Student: The target is the sce7725 family protein from Burkholderia pseudomallei, and the binder is a nanobody.
Target sequence: MYYPYLYARRGEVLAFRDVVNQLKADGTVIPVLEPVSSNISSLRLALDAAKKAAQPAYVVINPFLGKFKDVDDATKAWMIDAVSIVKSNPFVRPTFIAGQNETLPQLRAFVKAWGGREAGVTCPLR
Starting nanobody, the first parent sequence: QVQLVESGGGLVQVGGSLRLSCVVSGSDFENSFIGWYRQAPGKRREMVADIFNPGFANYAGSVKGRFTISRDNAKKTSYLQMNNVKPEDTGVYYCRLFPNSAYWGQGTQVTVSS

A model of the two together, with the target as the first chain:
């Protein structure tokens, strides 16, 4: 089972969209996407294509890199949209990234909200 | 229609504690940020803390380590636990939903006395 880790920039997300059918045929490749841009549009297009292909993907829903270093209206709107995508797309596996001053209450809340479905926990490489 | 009702304000001594509540009705509470803001006399309204399900919380630097925001989705309620209060925490405290920024509560007064 391979879990390629991608930062979800426009180019990487659209490349995932373009190869999604090749990934789904094997079932042994499940990508992990970490958002770094508050632009939901490319991510939504790629996850819609993944849904149509029945291709699972792990998506970090508590991002902290790139645009997400700042908490503002754009990043909050992104988080609302991301949760909506997770709720409407069973092939998206919500993922918690640990190791950035996260508290045990944050992880407990994630598990309470998502522990009834396929979900992920990951750590940053550094 | 959305209603937000703040409660729990009052007089508290410096170093003391107070817990504010915000009850929300008529909204998709689970899919919104709920935030606490405050306004001292003659000052602009400022963010204190906000929280999104599943429990992602943000705090203003001036309250980190002293205030804790929480939410109970079943009760459609947010709580602001204020510990080790200071005179600068005096003001009217409001709750607010995001993205529906037109929806504010009426506010609850917190007065920190020495």
């Amino acid at each position: 089972m391979y879990y390629p880790y991608l930062y979800a920039r426009r180019g990487e997300v659209l490349a995932f969209r373009d190869v999604v059918n090749q990934l789904k045929a094997d079932g042994t490749v499940i990508p992990v996407l970490e958002p770094v841009s508050s632009n939901i549009s490319s991510l939504r297009l790629a996850l819609d294509a993944a849904k149509k292909a029945a291709q699972p993907a792990y998506v970090v829903i508590n991002p902290f890199l790139g645009k997400f270093k700042d908490v503002d209206d754009a990043t909050k709107a992104w988080m609302i949209d991301a949760v909506s995508i997770v709720k409407s797309n069973p092939f998206v596996r919500p993922t918690f990234i640990a190791g950035q001053n996260e508290t045990l209450p944050q992880l407990r809340a994630f598990v309470k909200a998502w522990g009834g479905r396929e979900a992920g926990v990951t750590c940053p490489l550094r | 229609q959305v209603q937000l009702v703040e409660s729990g304000g009052g007089l508290v001594q410096v170093g003391g504690s107070l817990r504010l509540s915000c009850v929300v009705s008529g909204s998709d509470f689970e899919n919104s940020f709920i935030g606490w803001y405050r306004q001292a006399p003659g000052k602009r309204r400022e963010m204190v803390a906000d929280i999104f399900n599943p429990g992602f919380a943000n705090y203003a630097g001036s309250v980190k380590g002293r205030f804790t925001i929480s939410r109970d989705n079943a009760k459609k309620t947010s709580y602001l636990q204020m510990n080790n209060v200071k005179p600068e925490d005096t003001g009217v405290y409001y709750c607010r939903l995001f993205p529906n920024s037109a929806y504010w509560g009426q506010g609850t007064q917190v007065t920190v006395s020495s």
Structures and outcomes here are all computed, not measured, so experiments might show something different.

Student: The first design carries two mutations, N to D at position 31 in CDR1 and F to V at position 52 in CDR2. What do they do?

Tutor: This design is expected to be a much weaker binder, so the parent sequence stays. Numbers simply count along each chain. In the parent, the binder's F52 lies against target M79, I80 and V83, while N31 only grazes I80 and K87. The model finds no dependable placement for the variant. One likely factor is that V is smaller than F and fills less of that greasy patch.

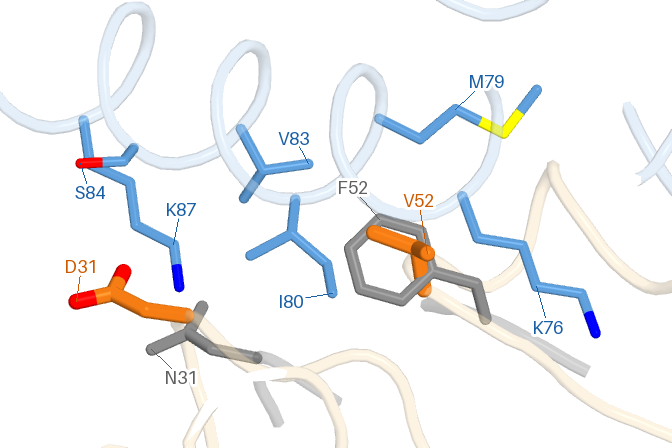
N31D and F52V near target K76, M79, I80, V83, S84 and K87, with old side chains gray, new ones orange and target residues blue. These views use one predicted model apiece and draw its polar contacts as dashes; the discussion ignores those that don't recur across predictions.

Student: Next, D to Y at position 50 and F to K at position 52, both in CDR2?

Tutor: Computed binding goes down sharply, and the parent sequence is kept. The binder's D50 forms a salt bridge with target K76, which an uncharged Y cannot do. K52 would also place a charge where F52 met the hydrophobic M79, I80 and V83. Either change could plausibly cost the binder its place, and again no reliable pose emerges.

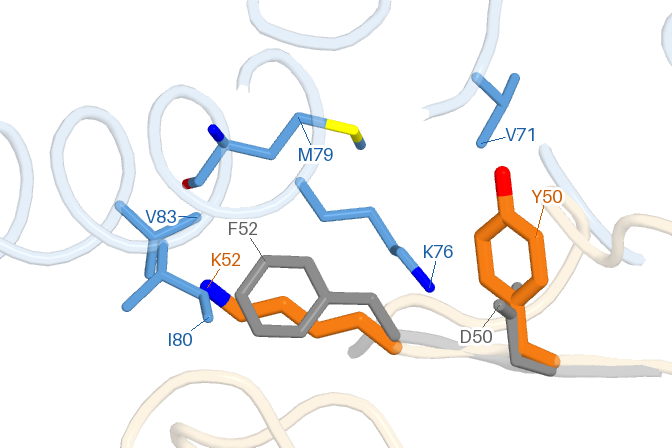
D50Y and F52K, laid onto the earlier design's pose, near target V71, K76, M79, I80 and V83.

Student: What about two CDR1 mutations, N to Y at position 31 and F to K at position 33?

Tutor: The predicted effect is strongly negative, so nothing is carried forward. The parent's F33 covers target K76, M79 and I80. K33 would bring a positive charge close to K76, which is also positive, so repulsion probably contributes. With no trustworthy pose, the part played by Y31 can't be judged.

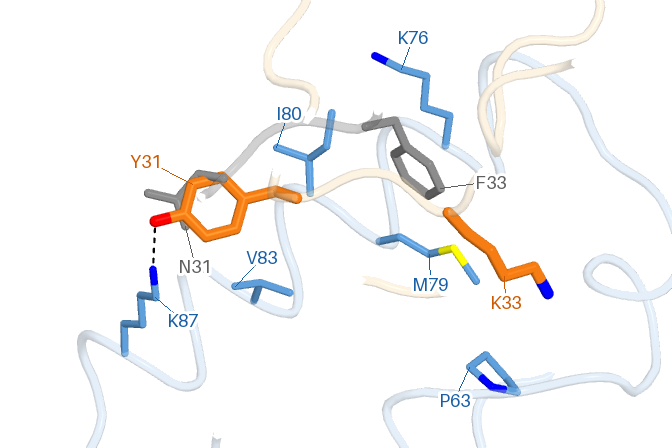
N31Y and F33K near target P63, K76, M79, I80, V83 and K87.

Student: Now three at once: F to V at position 33, F to H at position 56 in CDR2, and F to K at position 98 in CDR3.

Tutor: This one ranks far worse, and the parent sequence stands. All three aromatic rings touch the target: F33 on K76, M79 and I80; F56 on N62, M79 and F96; F98 on D73, K76 and I80. Removing them together likely strips away too much hydrophobic surface, and the model can't place the result with confidence. Which loss matters most is unknown.

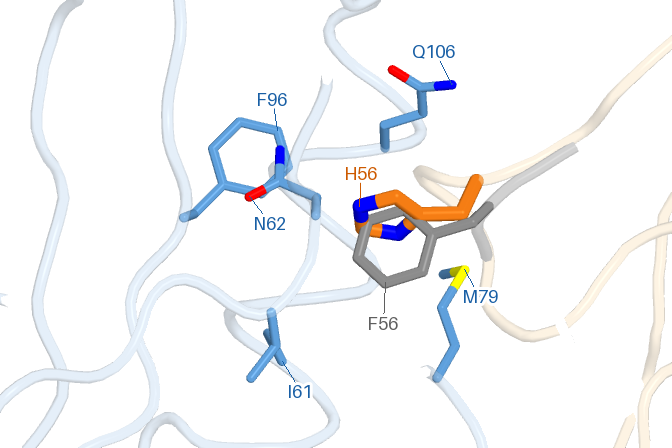
F56H, laid onto the earlier design's pose, near target I61, N62, M79, F96 and Q106.

Student: Suppose G becomes R at position 55 and F becomes Y at position 56, side by side in CDR2?

Tutor: It is expected to be a far weaker binder, and the parent doesn't change. G55 lightly touches target A109, while F56 sits on N62, M79 and F96. R55 is long and charged, and may be too bulky beside A109. Y56 differs from F only by a polar hydroxyl, but the two mutations can't be separated, and no pose is dependable.

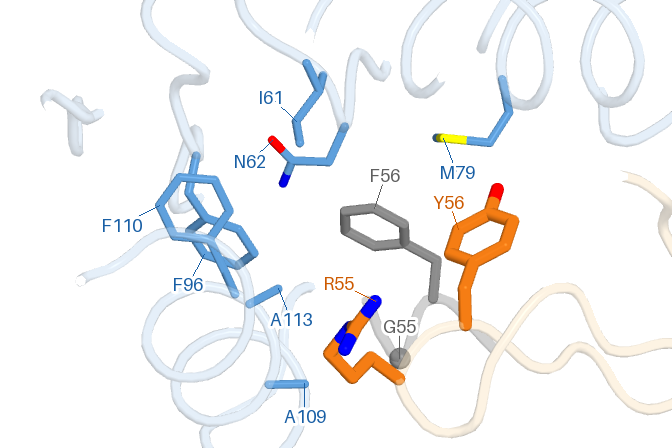
G55R and F56Y near target I61, N62, M79, F96, A109, F110 and A113.

Student: And F to A at position 33 with P to S at position 54 in CDR2?

Tutor: Together they are predicted to impair binding, so the parent sequence remains. A33 keeps only I80 of the three target residues F33 covered, probably because its side chain is so small. S54 gives up P54's packing on A109 for faint touches to V83, A113 and W114. The binder's N53 gains contact with I80 and V83, without rescuing the ranking.

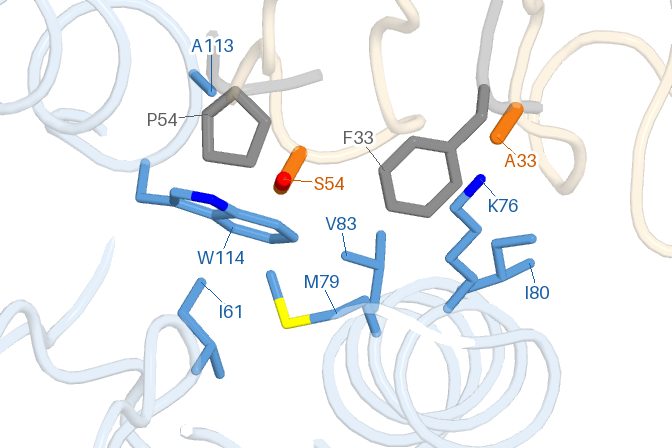
F33A and P54S near target I61, K76, M79, I80, V83, A113 and W114.

Student: What happens with F to W at position 33 and P to H at position 99 in CDR3?

Tutor: The design ranks better and becomes the new parent sequence. W33 keeps F33's contacts with target K76, M79 and I80, adds V71, and its side chain hydrogen-bonds to the backbone of K76. That larger, partly polar ring is a plausible source of the gain. H99 only brushes I80, as P99 did. Elsewhere, the binder's R96 now pairs with D73, though it also sits near the like-charged K76.

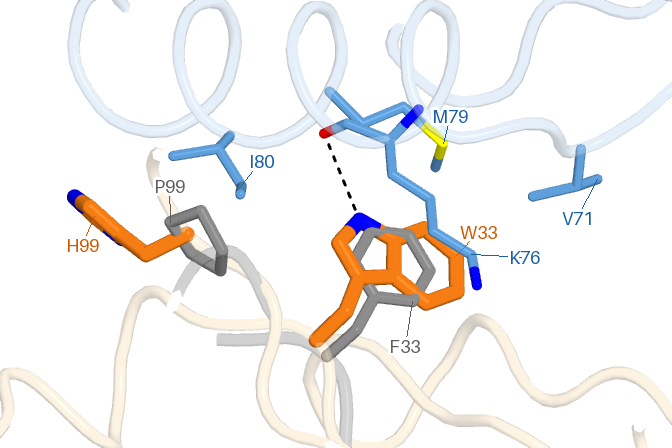
F33W and P99H near target V71, K76, M79 and I80.

Student: From that parent, try F to L at position 52 and G to A at position 55.

Tutor: Computed binding is essentially unchanged, so the parent sequence stays. L52 holds on to target M79 and I80 but lets go of V83. A55 packs on A109 and F110, where G55 made only light contact. The small loss and small gain may simply offset each other.

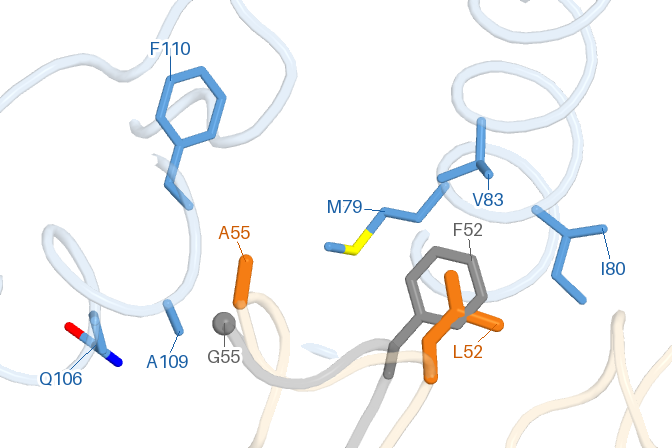
F52L and G55A near target M79, I80, V83, Q106, A109 and F110.

Student: The same pair, F to L at position 52 and G to A at position 55, plus A to I at position 57 in CDR2?

Tutor: Still level with the parent sequence, which is kept. I57 touches target Q106 as lightly as A57 did, so its extra bulk seems to find nothing to grip. The other two mutations make the contacts they made before, while the binder's F98 loses I80.

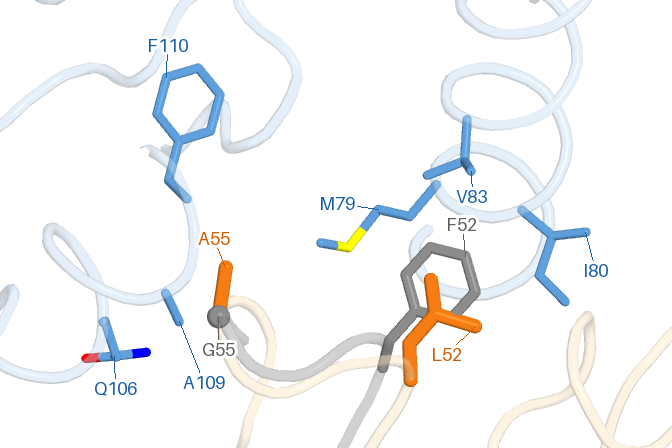
F52L and G55A, from the design that also has A57I, near target M79, I80, V83, Q106, A109 and F110.

Student: How about E to I at position 30 and F to E at position 52, with N to S at position 53?

Tutor: That is expected to be a weaker binder, and the parent sequence holds. E52 barely meets target M79 and V83, where F52 packed firmly; a negative charge suits that oily patch poorly. I30 and S53 have no steady contact, and the binder's N31 loses its hydrogen bond to K87. The three effects can't be told apart.

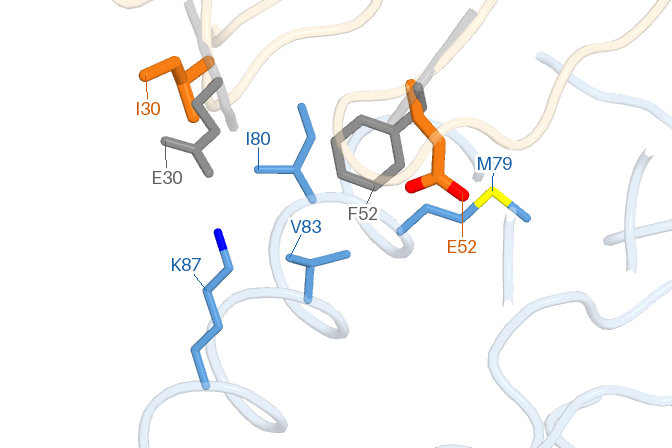
E30I and F52E near target M79, I80, V83 and K87.

Student: What if W goes to F at position 33 and R to K at position 96 in CDR3?

Tutor: The predicted effect is negative, so both are dropped. F33 still covers target K76, M79 and I80, but loses V71 and the hydrogen bond to K76's backbone, since F has no polar group to make one. K96 keeps the salt bridge with D73, which makes position 33 the likelier weak point, though not a proven one.

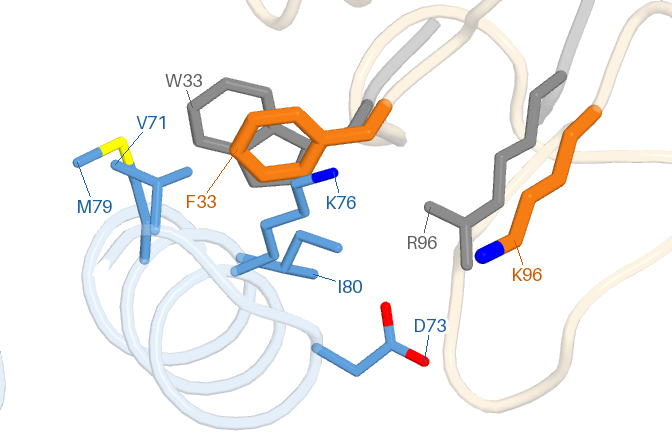
W33F and R96K near target V71, D73, K76, M79 and I80.

Student: And W to F at position 33 combined with F to L at position 52 and G to A at position 55?

Tutor: It ranks about equal to the parent sequence, which stays. F33 again lacks the hydrogen bond and V71, yet the score of the whole holds steady. The L52 and A55 pair was also neutral with W33 in place, so F33 appears tolerable in this setting.

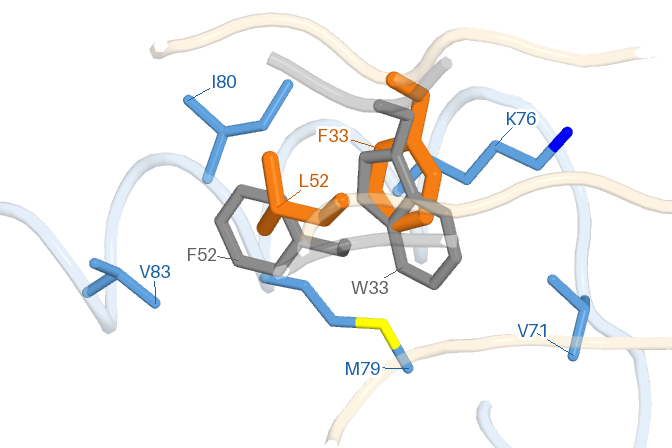
W33F and F52L near target V71, K76, M79, I80 and V83.

Student: Try G to A at position 55 with F to L at position 56.

Tutor: This design is predicted to improve binding and becomes the parent sequence. A55 gains packing on target A109 and F110, a small hydrophobic side chain meeting hydrophobic neighbors. L56, however, keeps only N62 and gives up I61 and M79, and N31's bond to K87 disappears. The contacts therefore explain the gain only in part.

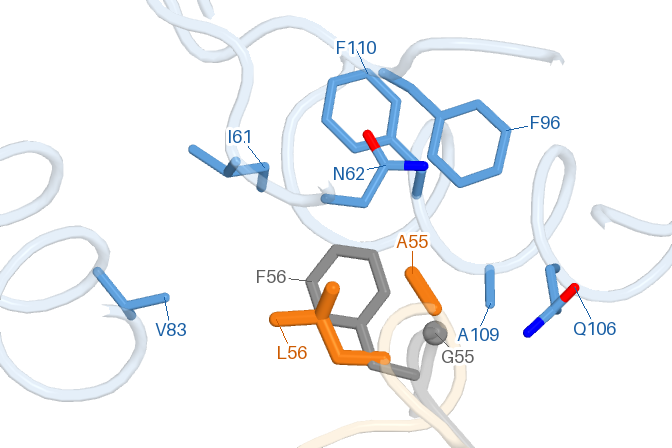
G55A and F56L near target I61, N62, V83, F96, Q106, A109 and F110.

Student: Now F to L at position 52, N to T at position 58 in CDR2, and S to R at position 101 in CDR3.

Tutor: Computed binding goes up, and all three carry forward in a new parent sequence. L52 packs on target M79 and I80, whereas F52 had been on I80 and V83. T58 touches V71 more lightly than N58 did, and R101 reaches nothing steadily. Two unmutated framework residues gain contacts: Y37 hydrogen-bonds to K76, and K64 packs on N101. A slight resettling of the binder may be responsible, but no single mutation earns the credit.

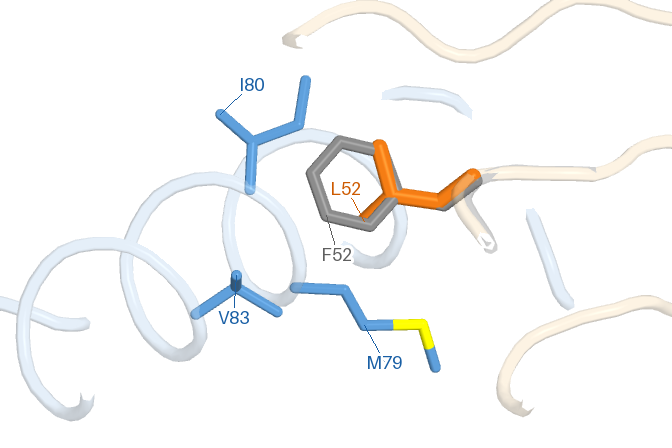
F52L near target M79, I80 and V83.

Student: What do W to Q at position 33 and A to H at position 55 do?

Tutor: They make it rank far worse, so the parent sequence is unchanged. W33 packs on target K76, M79 and I80, and A55 on A109 and F110. Q and H are both more polar than what they replace, which probably suits these surfaces badly. The model offers no dependable pose.

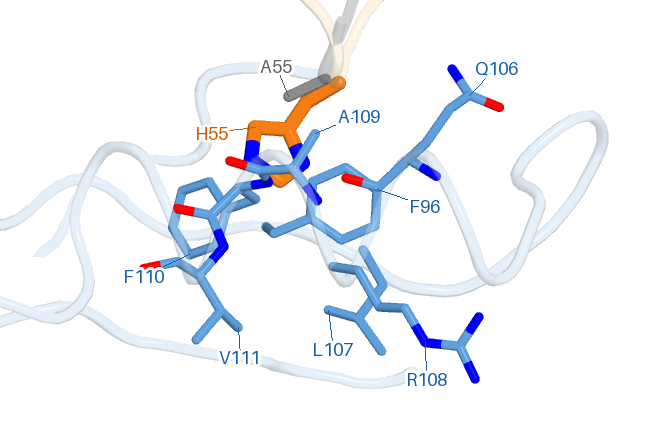
A55H, laid onto the earlier design's pose, near target F96, Q106, L107, R108, A109, F110 and V111.

Student: L to P at position 56, with R to K at position 96?

Tutor: A much weaker binder is expected, and the parent sequence stays. P56 moves from target N62 to F96 and Q106, and the neighboring A55 loses A109 and F110. K96 no longer pairs with D73 but remains near K76, leaving repulsion without its compensating attraction. Both changes look harmful, in unknown proportion.

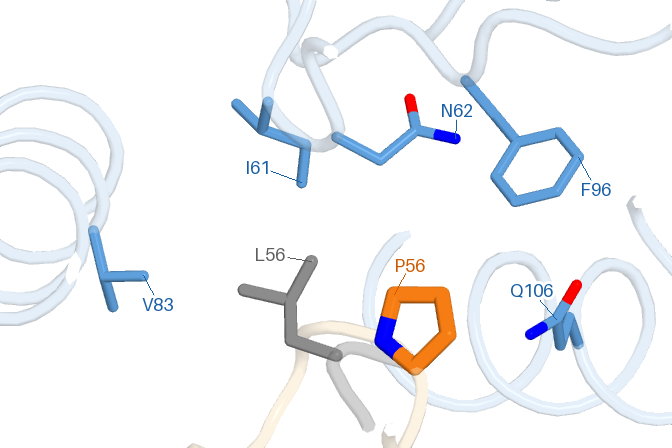
L56P near target I61, N62, V83, F96 and Q106.

Student: D to N at position 50 and L to V at position 52?

Tutor: The predicted effect is strongly negative, so neither is kept. N50 can still hydrogen-bond to target K76, but without a charge it forms no salt bridge. V52 scarcely touches M79 and loses I80, probably because it is shorter than L.

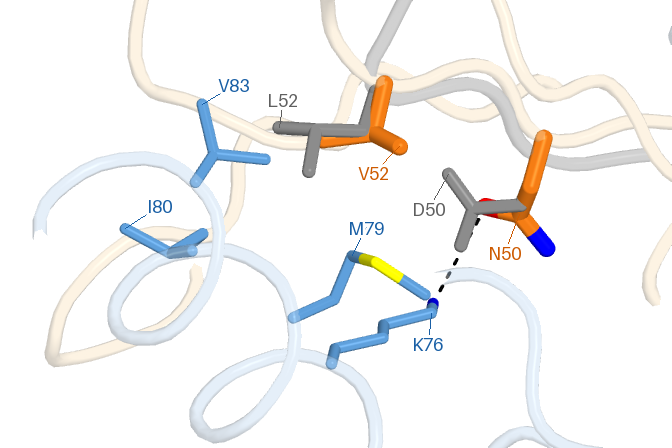
D50N and L52V near target K76, M79, I80 and V83.

Student: And W to L at position 33 with A to S at position 55?

Tutor: It ranks worse, leaving the parent sequence in place. S55 still packs on target A109 and F110. L33 keeps K76 and I80 but loses M79 and the hydrogen bond to K76's backbone, so the missing aromatic, polar ring is the more visible deficit. New contacts from L52, L56 and F98 don't make up for it.

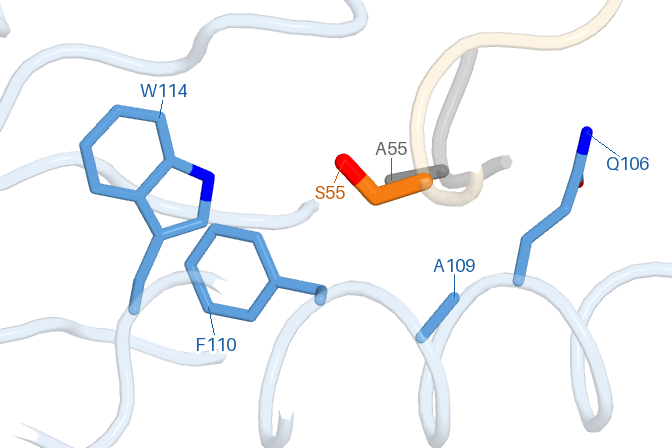
A55S near target Q106, A109, F110 and W114.

Student: W to F at position 33, L to F at position 56, and T to N at position 58?

Tutor: This too is predicted to impair binding, and the parent sequence is retained. F33 covers the same target residues as W33 but lacks its hydrogen bond, a plausible cause. F56 adds I61 to N62, and N58 grazes V71 just as T58 did.

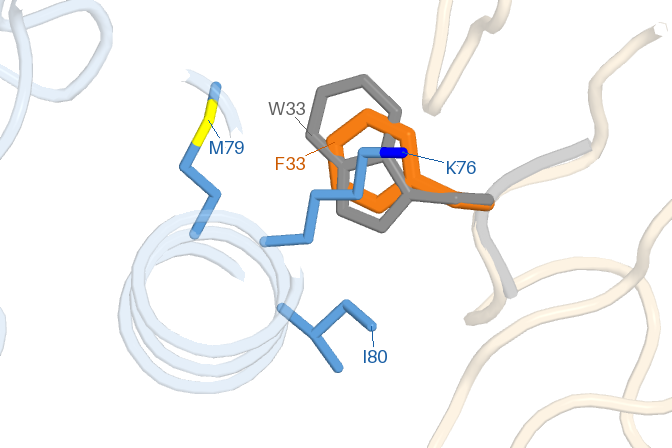
W33F near target K76, M79 and I80.

Student: Which design is best overall?

Tutor: The parent sequence that came from L52, T58 and R101, which is predicted to bind far better than the start.
Final nanobody: QVQLVESGGGLVQVGGSLRLSCVVSGSDFENSWIGWYRQAPGKRREMVADILNPALATYAGSVKGRFTISRDNAKKTSYLQMNNVKPEDTGVYYCRLFHNRAYWGQGTQVTVSS

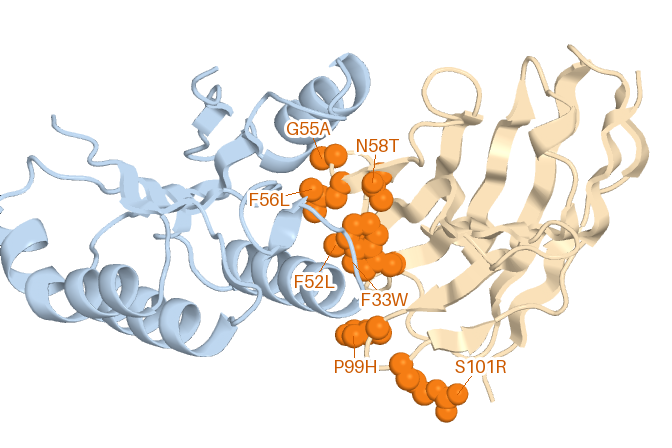
The whole final complex, with the target pale blue, the binder pale orange and the side chains that differ from the start as orange spheres.

Student: So what does this target want from a binder?

Tutor: The predictions favor a large aromatic at position 33, against target K76, M79 and I80. W is the best supported, F is sometimes tolerated, and A, V, L, K and Q all appear in designs that rank worse. Position 50 should stay D, to pair with K76; Y and N both accompany steep losses. Position 52 wants L or F on M79 and I80, not the shorter V or a charged K or E.

Position 55 favors a small A beside A109 and F110, while bulky R and H coincide with failure. At position 56, L or F looks safer than H, Y or P. In CDR3, R96 facing D73 and F98 on D73, K76 and A77 are worth keeping. Most of these mutations were tested in company, so each lesson is a lean, not a proof. The benefits of T58, H99 and R101 remain unexplained.